The surface covered in this design run is a largely hydrophobic stretch of helices, with an adjoining loop and a few charged side chains, on a bacterial response regulatory domain-containing protein. The binder is a nanobody. All structures and binding outcomes here are computed, and none has been measured in the lab.

Target sequence: MAKILIAEDEIDISFIVETVLVKTGYAVITAFDGETALAKALAEKPDLILLDIMMPKMDGFTVNSKLKENPETKDIKVLIMTAKGGMKGLFDLEKKYAVNGYMEKPFQVNMLLDKVKEVLEGKK

Starting nanobody: EVQLVESGGGLVQAGGSLRLSCAASGSTFDIYEMGWYRQAPGKQRVVVASIFDDGEIKYSNSVKGRFTISRDNAKNTVYLQMNSLKPEDTAVYYCWLVTQSITLYWGQGTQVTVSS

Predicted structure:
Amino acid sequence: MAKILIAEDEIDISFIVETVLVKTGYAVITAFDGETALAKALAEKPDLILLDIMMPKMDGFTVNSKLKENPETKDIKVLIMTAKGGMKGLFDLEKKYAVNGYMEKPFQVNMLLDKVKEVLEGKK
Amino acid sequence: EVQLVESGGGLVQAGGSLRLSCAASGSTFDIYEMGWYRQAPGKQRVVVASIFDDGEIKYSNSVKGRFTISRDNAKNTVYLQMNSLKPEDTAVYYCWLVTQSITLYWGQGTQVTVSS
């Protein structure tokens, strides 16, 4: 059973994503800021982190950078969630900090599930 | 816009039963999930039960075997049958609805009070 960390500061969005993923059969951990997300990623070693960019205390770019720089967490799959897709994939340009995928909010349940599956399976 | 209306709360003695209803009205949506959470005074909200569009049901461990969630698709209404009620079940119970487009709606809540 894959373990997914949701790093999202909007409680309603976190709740929805959690209920969808748990229903599908994933184990889920939640964090509501970047510092907590990083700490839980290290402690719990999830298979995937769903990572919002705009979070208090530590933004998602910084969280991803720290995950990639730590050997204990660098292999955690990262799927970016963002409300501000106007930056269009510019966020994927850096090979050292490459993420495994991204989703623009708002998204559909099937899009969330398909993307999570793709990232966990290592495709696309 | 979707509106959720709860009913059926009230005062009941320990060991008793209540049935909550939550009707969804307004613009029709593709419902993904409907459910109930509760919030006791001074406590965080906790999910009690939910039912998905495919008929799958989830319960929290604290209510398994005592509560039953069900849905009438024709009426877009979810029910919570609460049996063997305990004082620890005292809370405001809220209905919620999630759409296929990841939109969340909450009801206004209905008070359930279980006296010993």
């Amino acid at each position: 059973m894959a373990k997914i960390l949701i790093a999202e500061d909007e409680i309603d969005i976190s709740f929805i994503v959690e209920t969808v993923l748990v229903k599908t059969g994933y184990a889920v951990i939640t964090a509501f800021d970047g510092e907590t997300a990083l700490a839980k990623a290290l402690a719990e070693k999830p298979d995937l982190i769903l990572l919002d960019i705009m979070m208090p205390k530590m933004d998602g770019f910084t969280v991803n950078s720290k995950l990639k720089e730590n050997p204990e967490t660098k292999d955690i799959k990262v799927l970016i969630m963002t409300a501000k897709g106007g930056m269009k994939g510019l966020f994927d340009l850096e090979k050292k900090y490459a993420v495994n995928g991204y989703m623009e909010k708002p998204f559909q349940v099937n899009m969330l599930l398909d993307k999570v599956k793709e990232v966990l399976e290592g495709k696309k | 816009e979707v509106q959720l209306v709860e009913s059926g709360g009230g005062l009941v003695q320990a060991g008793g039963s209540l049935r909550l209803s939550c009707a969804a009205s307004g613009s029709t949506f593709d419902i993904y999930e409907m459910g109930w959470y509760r919030q006791a005074p001074g406590k965080q909200r906790v999910v009690v039960a939910s039912i998905f569009d495919d008929g799958e049901i989830k319960y929290s461990n604290s209510v398994k075997g005592r509560f039953t969630i069900s849905r009438d698709n024709a009426k877009n209404t979810v029910y919570l049958q609460m049996n063997s009620l305990k004082p620890e079940d005292t809370a405001v119970y809220y209905c919620w609805l999630v759409t296929q487009s990841i939109t969340l709606y909450w009801g206004q809540g209905t008070q359930v009070t279980v006296s010993s």

Residues are numbered sequentially along each chain, without an antibody numbering scheme. Every substitution is in the binder, and each variant is built on, and compared with, the running best. At first that is the starting nanobody, which has no reliably predicted position on the target.

## Variant 1: I102K/L104W

I102K/L104W puts a charge and a bulky ring into CDR3, replacing aliphatic residues whose contacts are unknown. The result is likely a poorer binder than the running best. Its placement is also uncertain, so contacts cannot explain the difference.

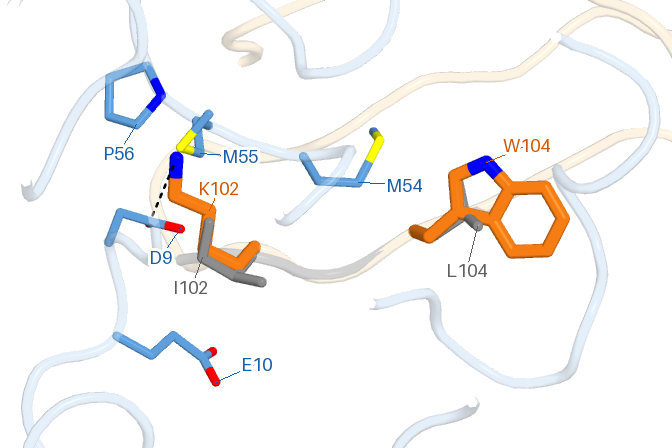
I102K/L104W, with the old binder laid onto the new pose, shows old side chains in gray, new ones in orange, and target D9, E10, M54, M55 and P56 in blue. Dashes in these pictures mark polar contacts in a single prediction; the text follows the consensus of the predictions, so the two can differ.

## Variant 2: V98I

V98, also in CDR3, has no assignable contacts yet. With V98I, the nanobody is predicted to bind better, and this becomes the running best. A well-defined pose appears, with I98 against target F15 and I16. The extra carbon plausibly improves the fit to this hydrophobic part of the helix.

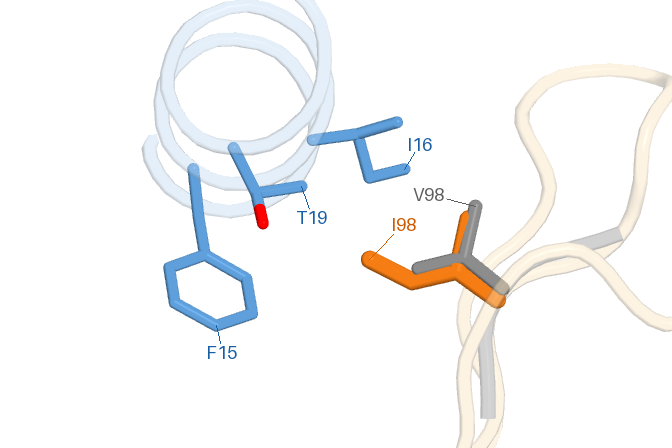
V98I beside target F15, I16 and T19.

## Variant 3: I102L/L104D

Binder I102 rests on target I16, F107, Q108 and V109, while binder L104 covers target D12, F15 and I16. I102L/L104D is computed to weaken binding. The pose becomes uncertain again. An aspartate would probably suit neither the greasy patch nor the acidic D12, though either substitution could contribute.

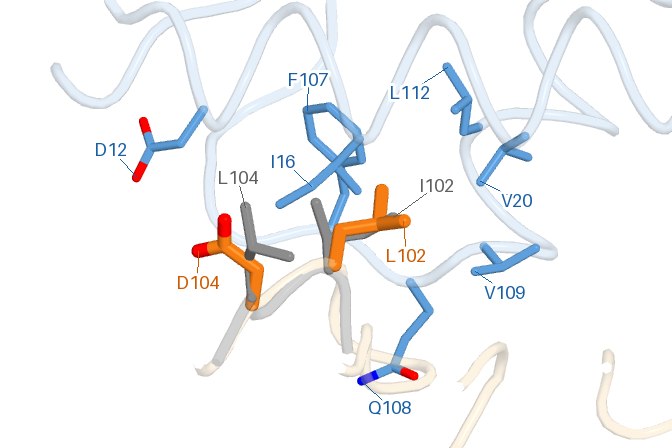
I102L/L104D with target residues including D12, I16, F107 and V109.

## Variant 4: Q100N/I102M

Q100N/I102M shortens a residue whose backbone hydrogen-bonds to that of target V109, and replaces the isoleucine lying between target I16 and F107. This is likely a far better binder than the running best, and both substitutions carry forward.

N100 keeps the backbone bond. M102 keeps the isoleucine's partners and also reaches target V17, suggesting that a long, flexible side chain settles deeper into the site. The two substitutions arrive together, so neither can take sole credit.

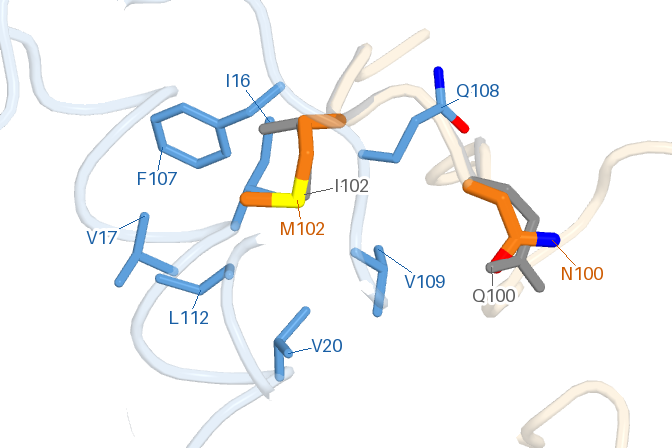
Q100N/I102M with target I16, V17, V20, F107, Q108, V109 and L112.

## Variant 5: K58L

K58 in CDR2 only grazes target V22 and K23. With K58L, the binder ends up with worse predicted binding, so lysine stays. L58 makes no lasting contact with the target. Lysine's reach may help, but such light contacts do not really explain the loss.

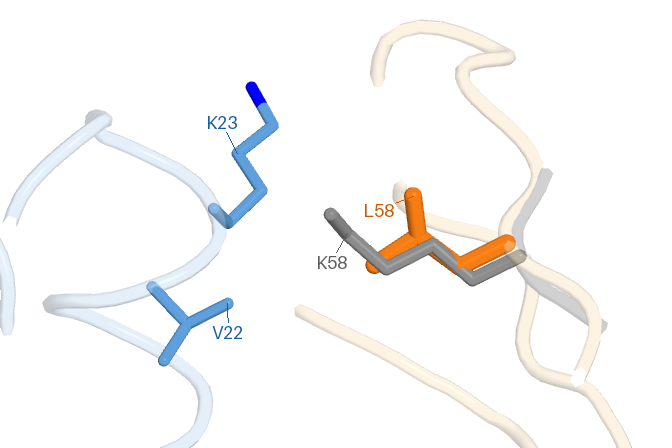
K58L near target V22 and K23.

## Variant 6: E33A/E56D

E33 in CDR1 lies against target T19 and hydrogen-bonds to it, while E56 in CDR2 forms a salt bridge with target K23. The computed result for E33A/E56D is tighter binding, and both join the running best.

A33 has no steady partner, and D56 preserves the salt bridge. Binder F52 and I98 now settle against target T19, and binder K58 against target K23. Removing the glutamate at 33 may let its neighbors close in, repaying the lost hydrogen bond, although the shorter acid at 56 could also matter.

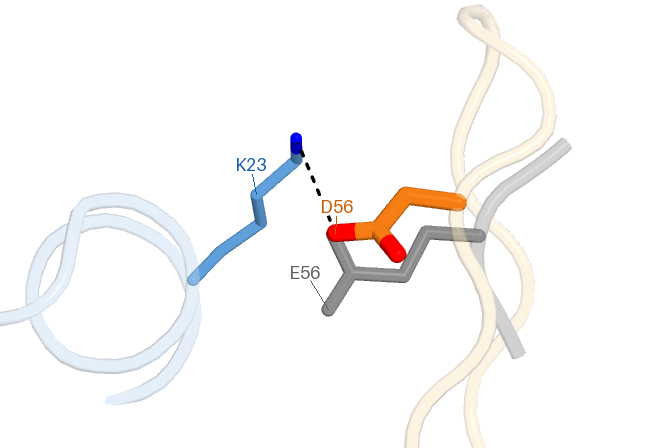
E56D next to target K23.

## Variant 7: T99L/T103R

T99L/T103R replaces CDR3 threonines that brush target V109 and I16, respectively. The variant is likely on par with the running best and is not kept. L99 and R103 make the same faint contacts, which suggests that neither side chain is much buried at the interface.

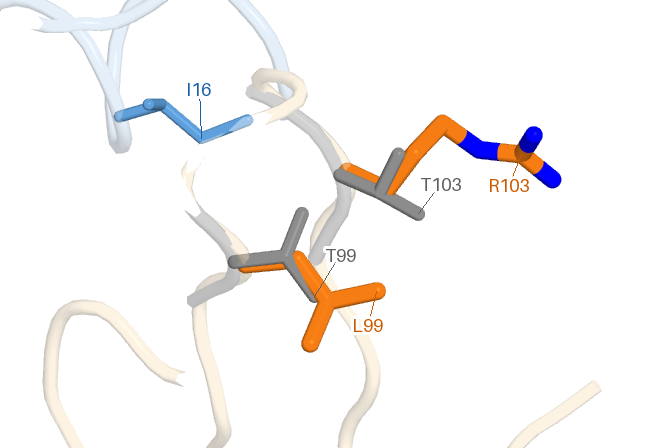
T99L/T103R with target I16.

## Variant 8: F29S/T99L

F29 in CDR1 has no regular contact with the target, and binder T99 just skims target V109. As for F29S/T99L, the nanobody is predicted to bind about as well as before, and the running best stands. S29 stays clear and L99 remains marginal, probably leaving the interface undisturbed.

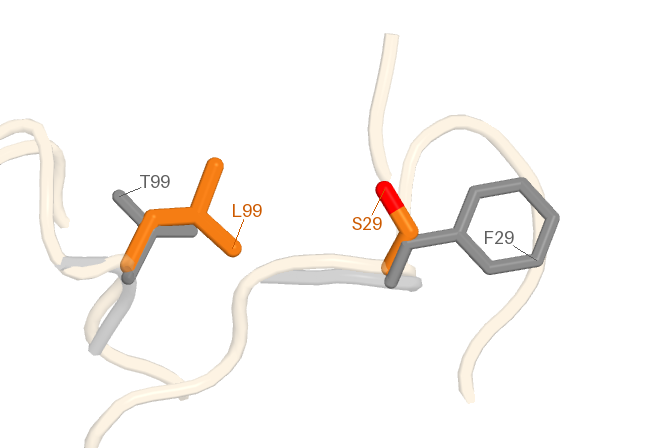
F29S/T99L, with no target residue close enough to draw.

## Variant 9: I57T/T103R

I57 in CDR2 sits off the interface, while binder T103 lightly meets target I16. Computed binding for I57T/T103R is essentially unaltered, and neither substitution is retained. T57 finds no partner and R103 only grazes I16, so both positions appear to have some freedom.

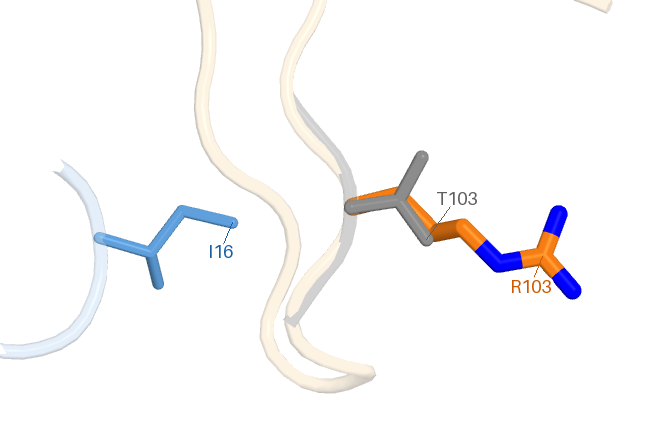
T103R near target I16.

## Variant 10: F52L/L104F

F52L/L104F removes a CDR2 ring from target T19 and K23, and adds a ring where CDR3 meets target D12, F15 and I16. This is likely a far poorer binder than the running best. It can no longer be placed reliably. Leucine may be too small at 52, phenylalanine too bulky at 104, or both.

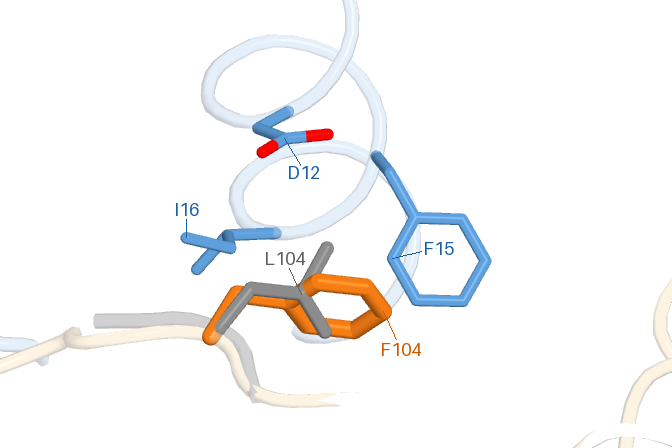
L104F, laid onto the earlier design's pose, with target D12, F15 and I16.

## Variant 11: W96L/M102L

In CDR3, W96 leans on target F15, and M102 nestles among target I16, V17, F107, Q108 and V109. With W96L/M102L, predicted binding ends up much worse.

L96 loses touch with the target, and L102 holds only I16 and V109. Binder V47 and I98 leave target F15, and binder N100 loses its backbone bond. New framework contacts, Y37 with target F15 and Q44 with target F32, suggest that the whole nanobody shifts when these side chains shrink together.

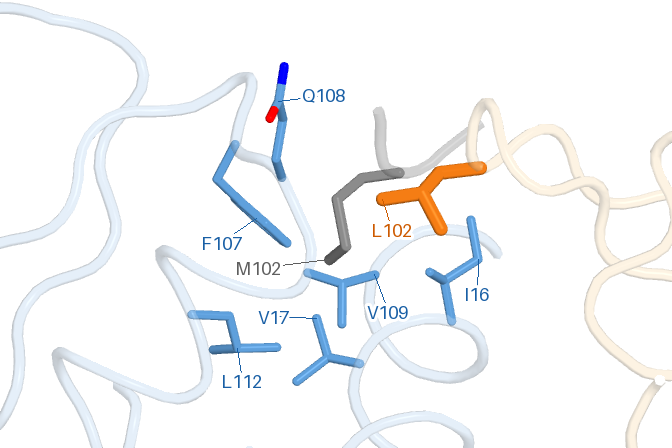
M102L among target I16, V17, F107, Q108, V109 and L112.

## Variant 12: N100Q/M102F

N100Q/M102F restores glutamine at the backbone link to target V109 and replaces the methionine that reaches target V17. The calculation gives weaker binding. The backbone bond survives, and F102 still touches V17 while trading target Q108 for L112. Reaching V17 is apparently not enough: a rigid ring may fit less comfortably, or the glutamine may carry a cost.

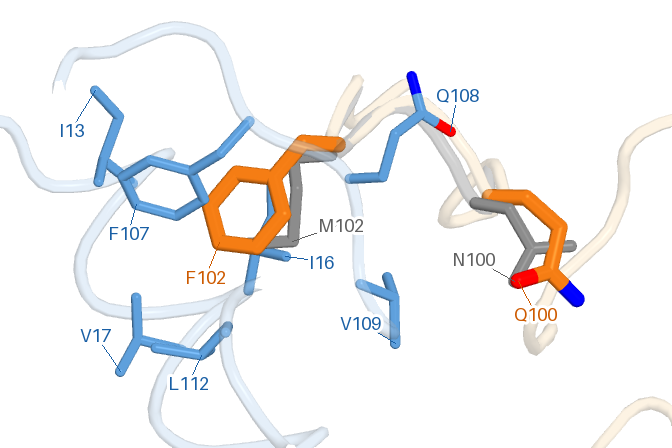
N100Q/M102F with target I13, I16, V17, F107, Q108, V109 and L112.

## Variant 13: D56W/S101N

Binder D56 pairs with the charge of target K23, and S101 in CDR3 skims target F107 and Q108. D56W/S101N likely binds on par with the running best and is not adopted.

W56 lies against K23 without a salt bridge, N101 hydrogen-bonds to Q108, and binder K58 moves from target K23 to V22. Gains and losses may cancel, or this salt bridge may contribute little.

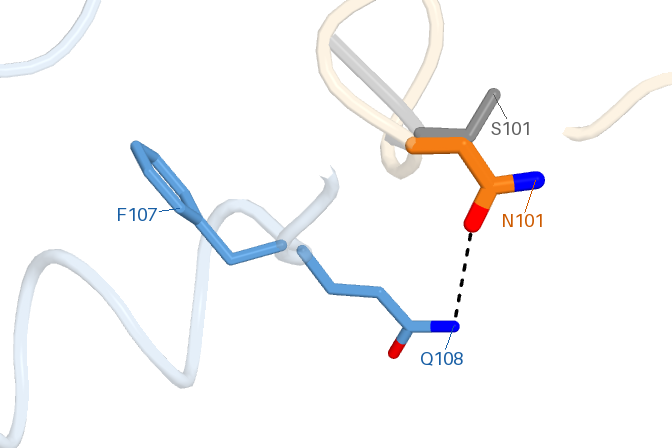
S101N beside target F107 and Q108.

## Variant 14: I98D/M102Q

Binder I98 covers target F15, I16 and T19, and binder M102 fills the space beside target V17 and F107. After I98D/M102Q, the nanobody is expected to bind far worse. No dependable pose remains. The probable cause is the cost of stripping water from a charge and an amide to press them against mostly nonpolar side chains.

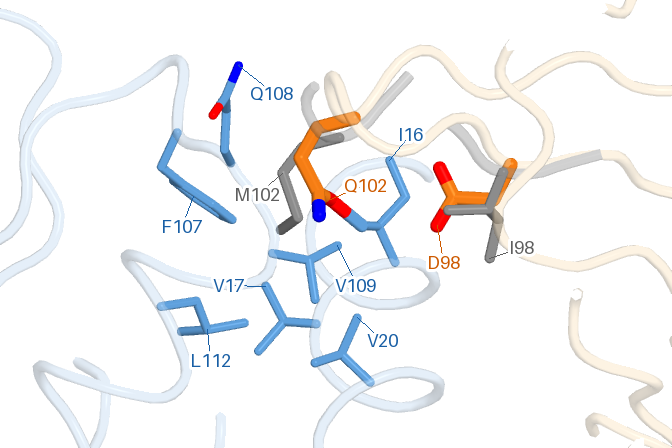
I98D/M102Q with target residues including I16, V17, F107 and V109.

## Variant 15: Y32N/S101P

Y32 in CDR1 spans target V20 and V109, while binder S101 sits at the edge of target F107 and Q108. Y32N/S101P gives much weaker computed binding.

N32 keeps only V109, and P101 stays peripheral. Binder N100 swaps its backbone-to-backbone bond for a different hydrogen bond to V109, and binder M102 loses target Q108. The missing ring, a proline constraining CDR3, or both could be responsible.

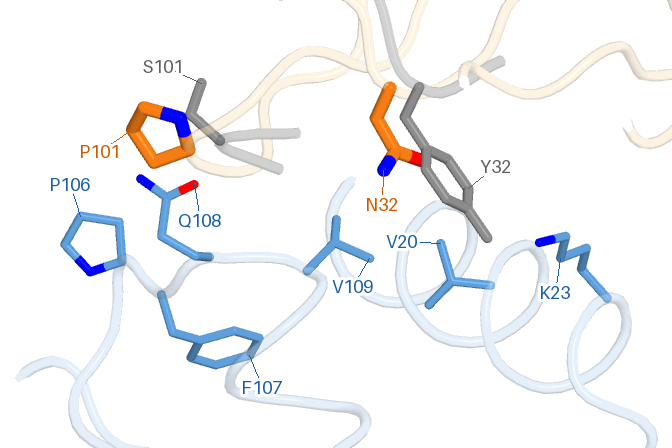
Y32N/S101P with target V20, K23, P106, F107, Q108 and V109.

## Variant 16: N100G/M102V

N100G/M102V trims both the residue bonded to target V109 and the methionine extending to target V17. It likely makes a much poorer binder than the running best. G100 retains the backbone bond, but V102 falls short of V17. Valine may leave the site underfilled, and glycine may loosen the loop.

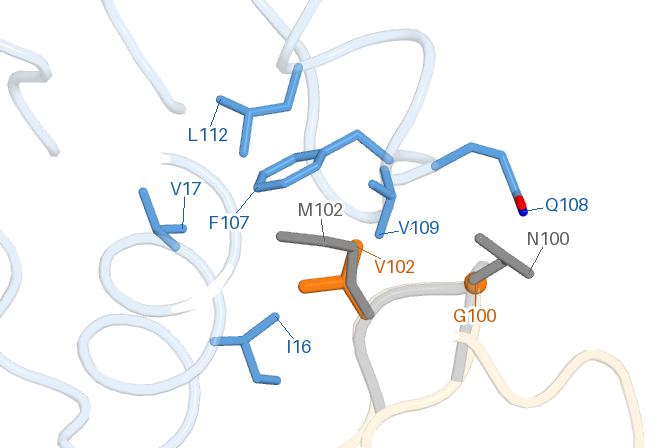
N100G/M102V with target I16, V17, F107, Q108, V109 and L112.

## Variant 17: M102L/T103V

Binder M102 bridges target I16 and V17 to the F107 loop, and binder T103 brushes I16. With M102L/T103V, modelled binding ends up worse. L102 loses V17 but keeps the other partners, V103 remains marginal, and binder S101 gains a hydrogen bond to target Q108. Leucine's shorter reach is a plausible cause, although it is not tested alone.

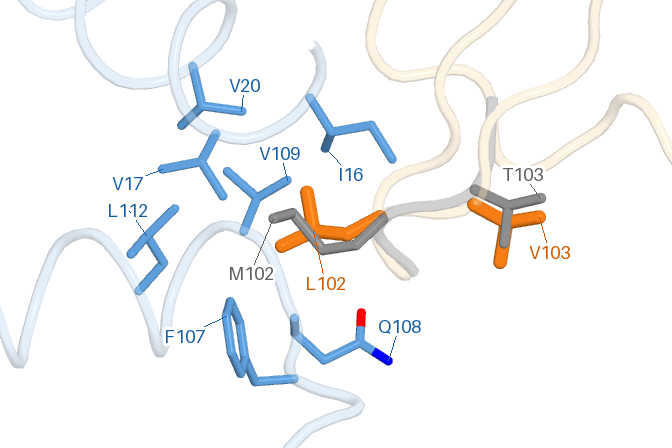
M102L/T103V with target residues including I16, V17, F107 and Q108.

## Variant 18: Y32I/F52Q

Y32I/F52Q removes the binder's rings from target V20 and V109 and from target T19 and K23, respectively. The computed effect is far weaker binding. The pose is too uncertain to read new contacts, but losing these broad packing surfaces probably leaves the helix poorly covered.

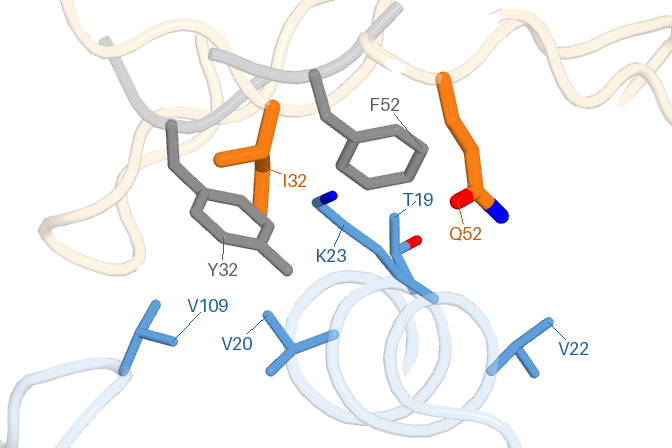
Y32I/F52Q with target T19, V20, V22, K23 and V109.

## Variant 19: Y32S/F52W

Y32S/F52W shrinks the residue on target V20 and V109 and enlarges the one on target T19 and K23. It is likely a far poorer binder than the running best. S32 scarcely reaches V109, while W52 keeps T19 and K23 and picks up V20. A larger ring at 52 seemingly cannot stand in for the tyrosine, and may bring strain of its own.

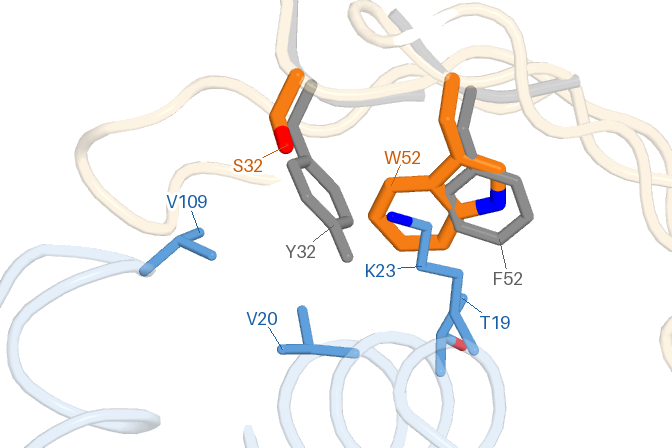
Y32S/F52W with target T19, V20, K23 and V109.

## The resulting design

The overall best is variant 6, which carries E33A/E56D/V98I/Q100N/I102M. It has a confidently modelled interface and is predicted to bind far better than the starting nanobody.

Final sequence: EVQLVESGGGLVQAGGSLRLSCAASGSTFDIYAMGWYRQAPGKQRVVVASIFDDGDIKYSNSVKGRFTISRDNAKNTVYLQMNSLKPEDTAVYYCWLITNSMTLYWGQGTQVTVSS

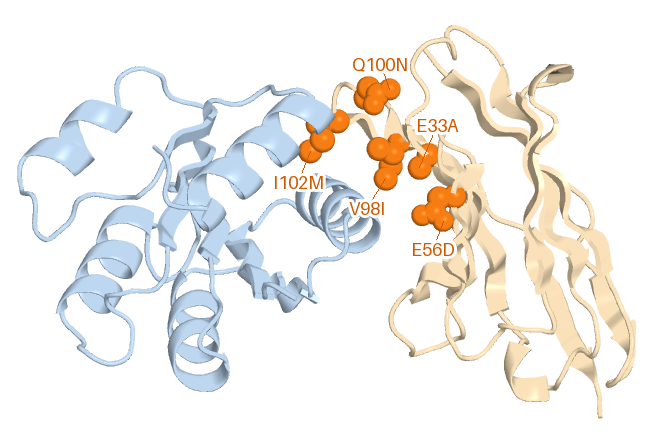
The whole final complex, with the target in pale blue, the binder in pale orange and side chains that differ from the start as orange spheres.

## What this target wants

The predictions favor a hydrophobic CDR3 face, with W96, I98 and L104 gathered around target F15 and I16, backed by framework V47. Of the retained substitutions, only V98I shows its benefit in isolation. At binder position 102, they favor a long, unbranched methionine reaching past target I16 and F107 to V17. Nearby, binder N100 holds target V109 through a backbone hydrogen bond.

Farther along the helix, the favored design has aromatic Y32 across target V20 and V109, aromatic F52 on target T19 and K23, and a small residue at 33. Binder D54 and D56 offer acids to target K23, though the one at 56 appears replaceable, and lysine is preferred to leucine at 58. Binder positions 29, 57, 99 and 103 tolerate at least some change.

The predictions argue against charged or polar replacements at 98, 102 and 104, against giving up the rings at 32, 52 and 96, and possibly against glycine at 100 or proline at 101. These warnings all come from paired substitutions, so they apply most firmly to the combinations tried.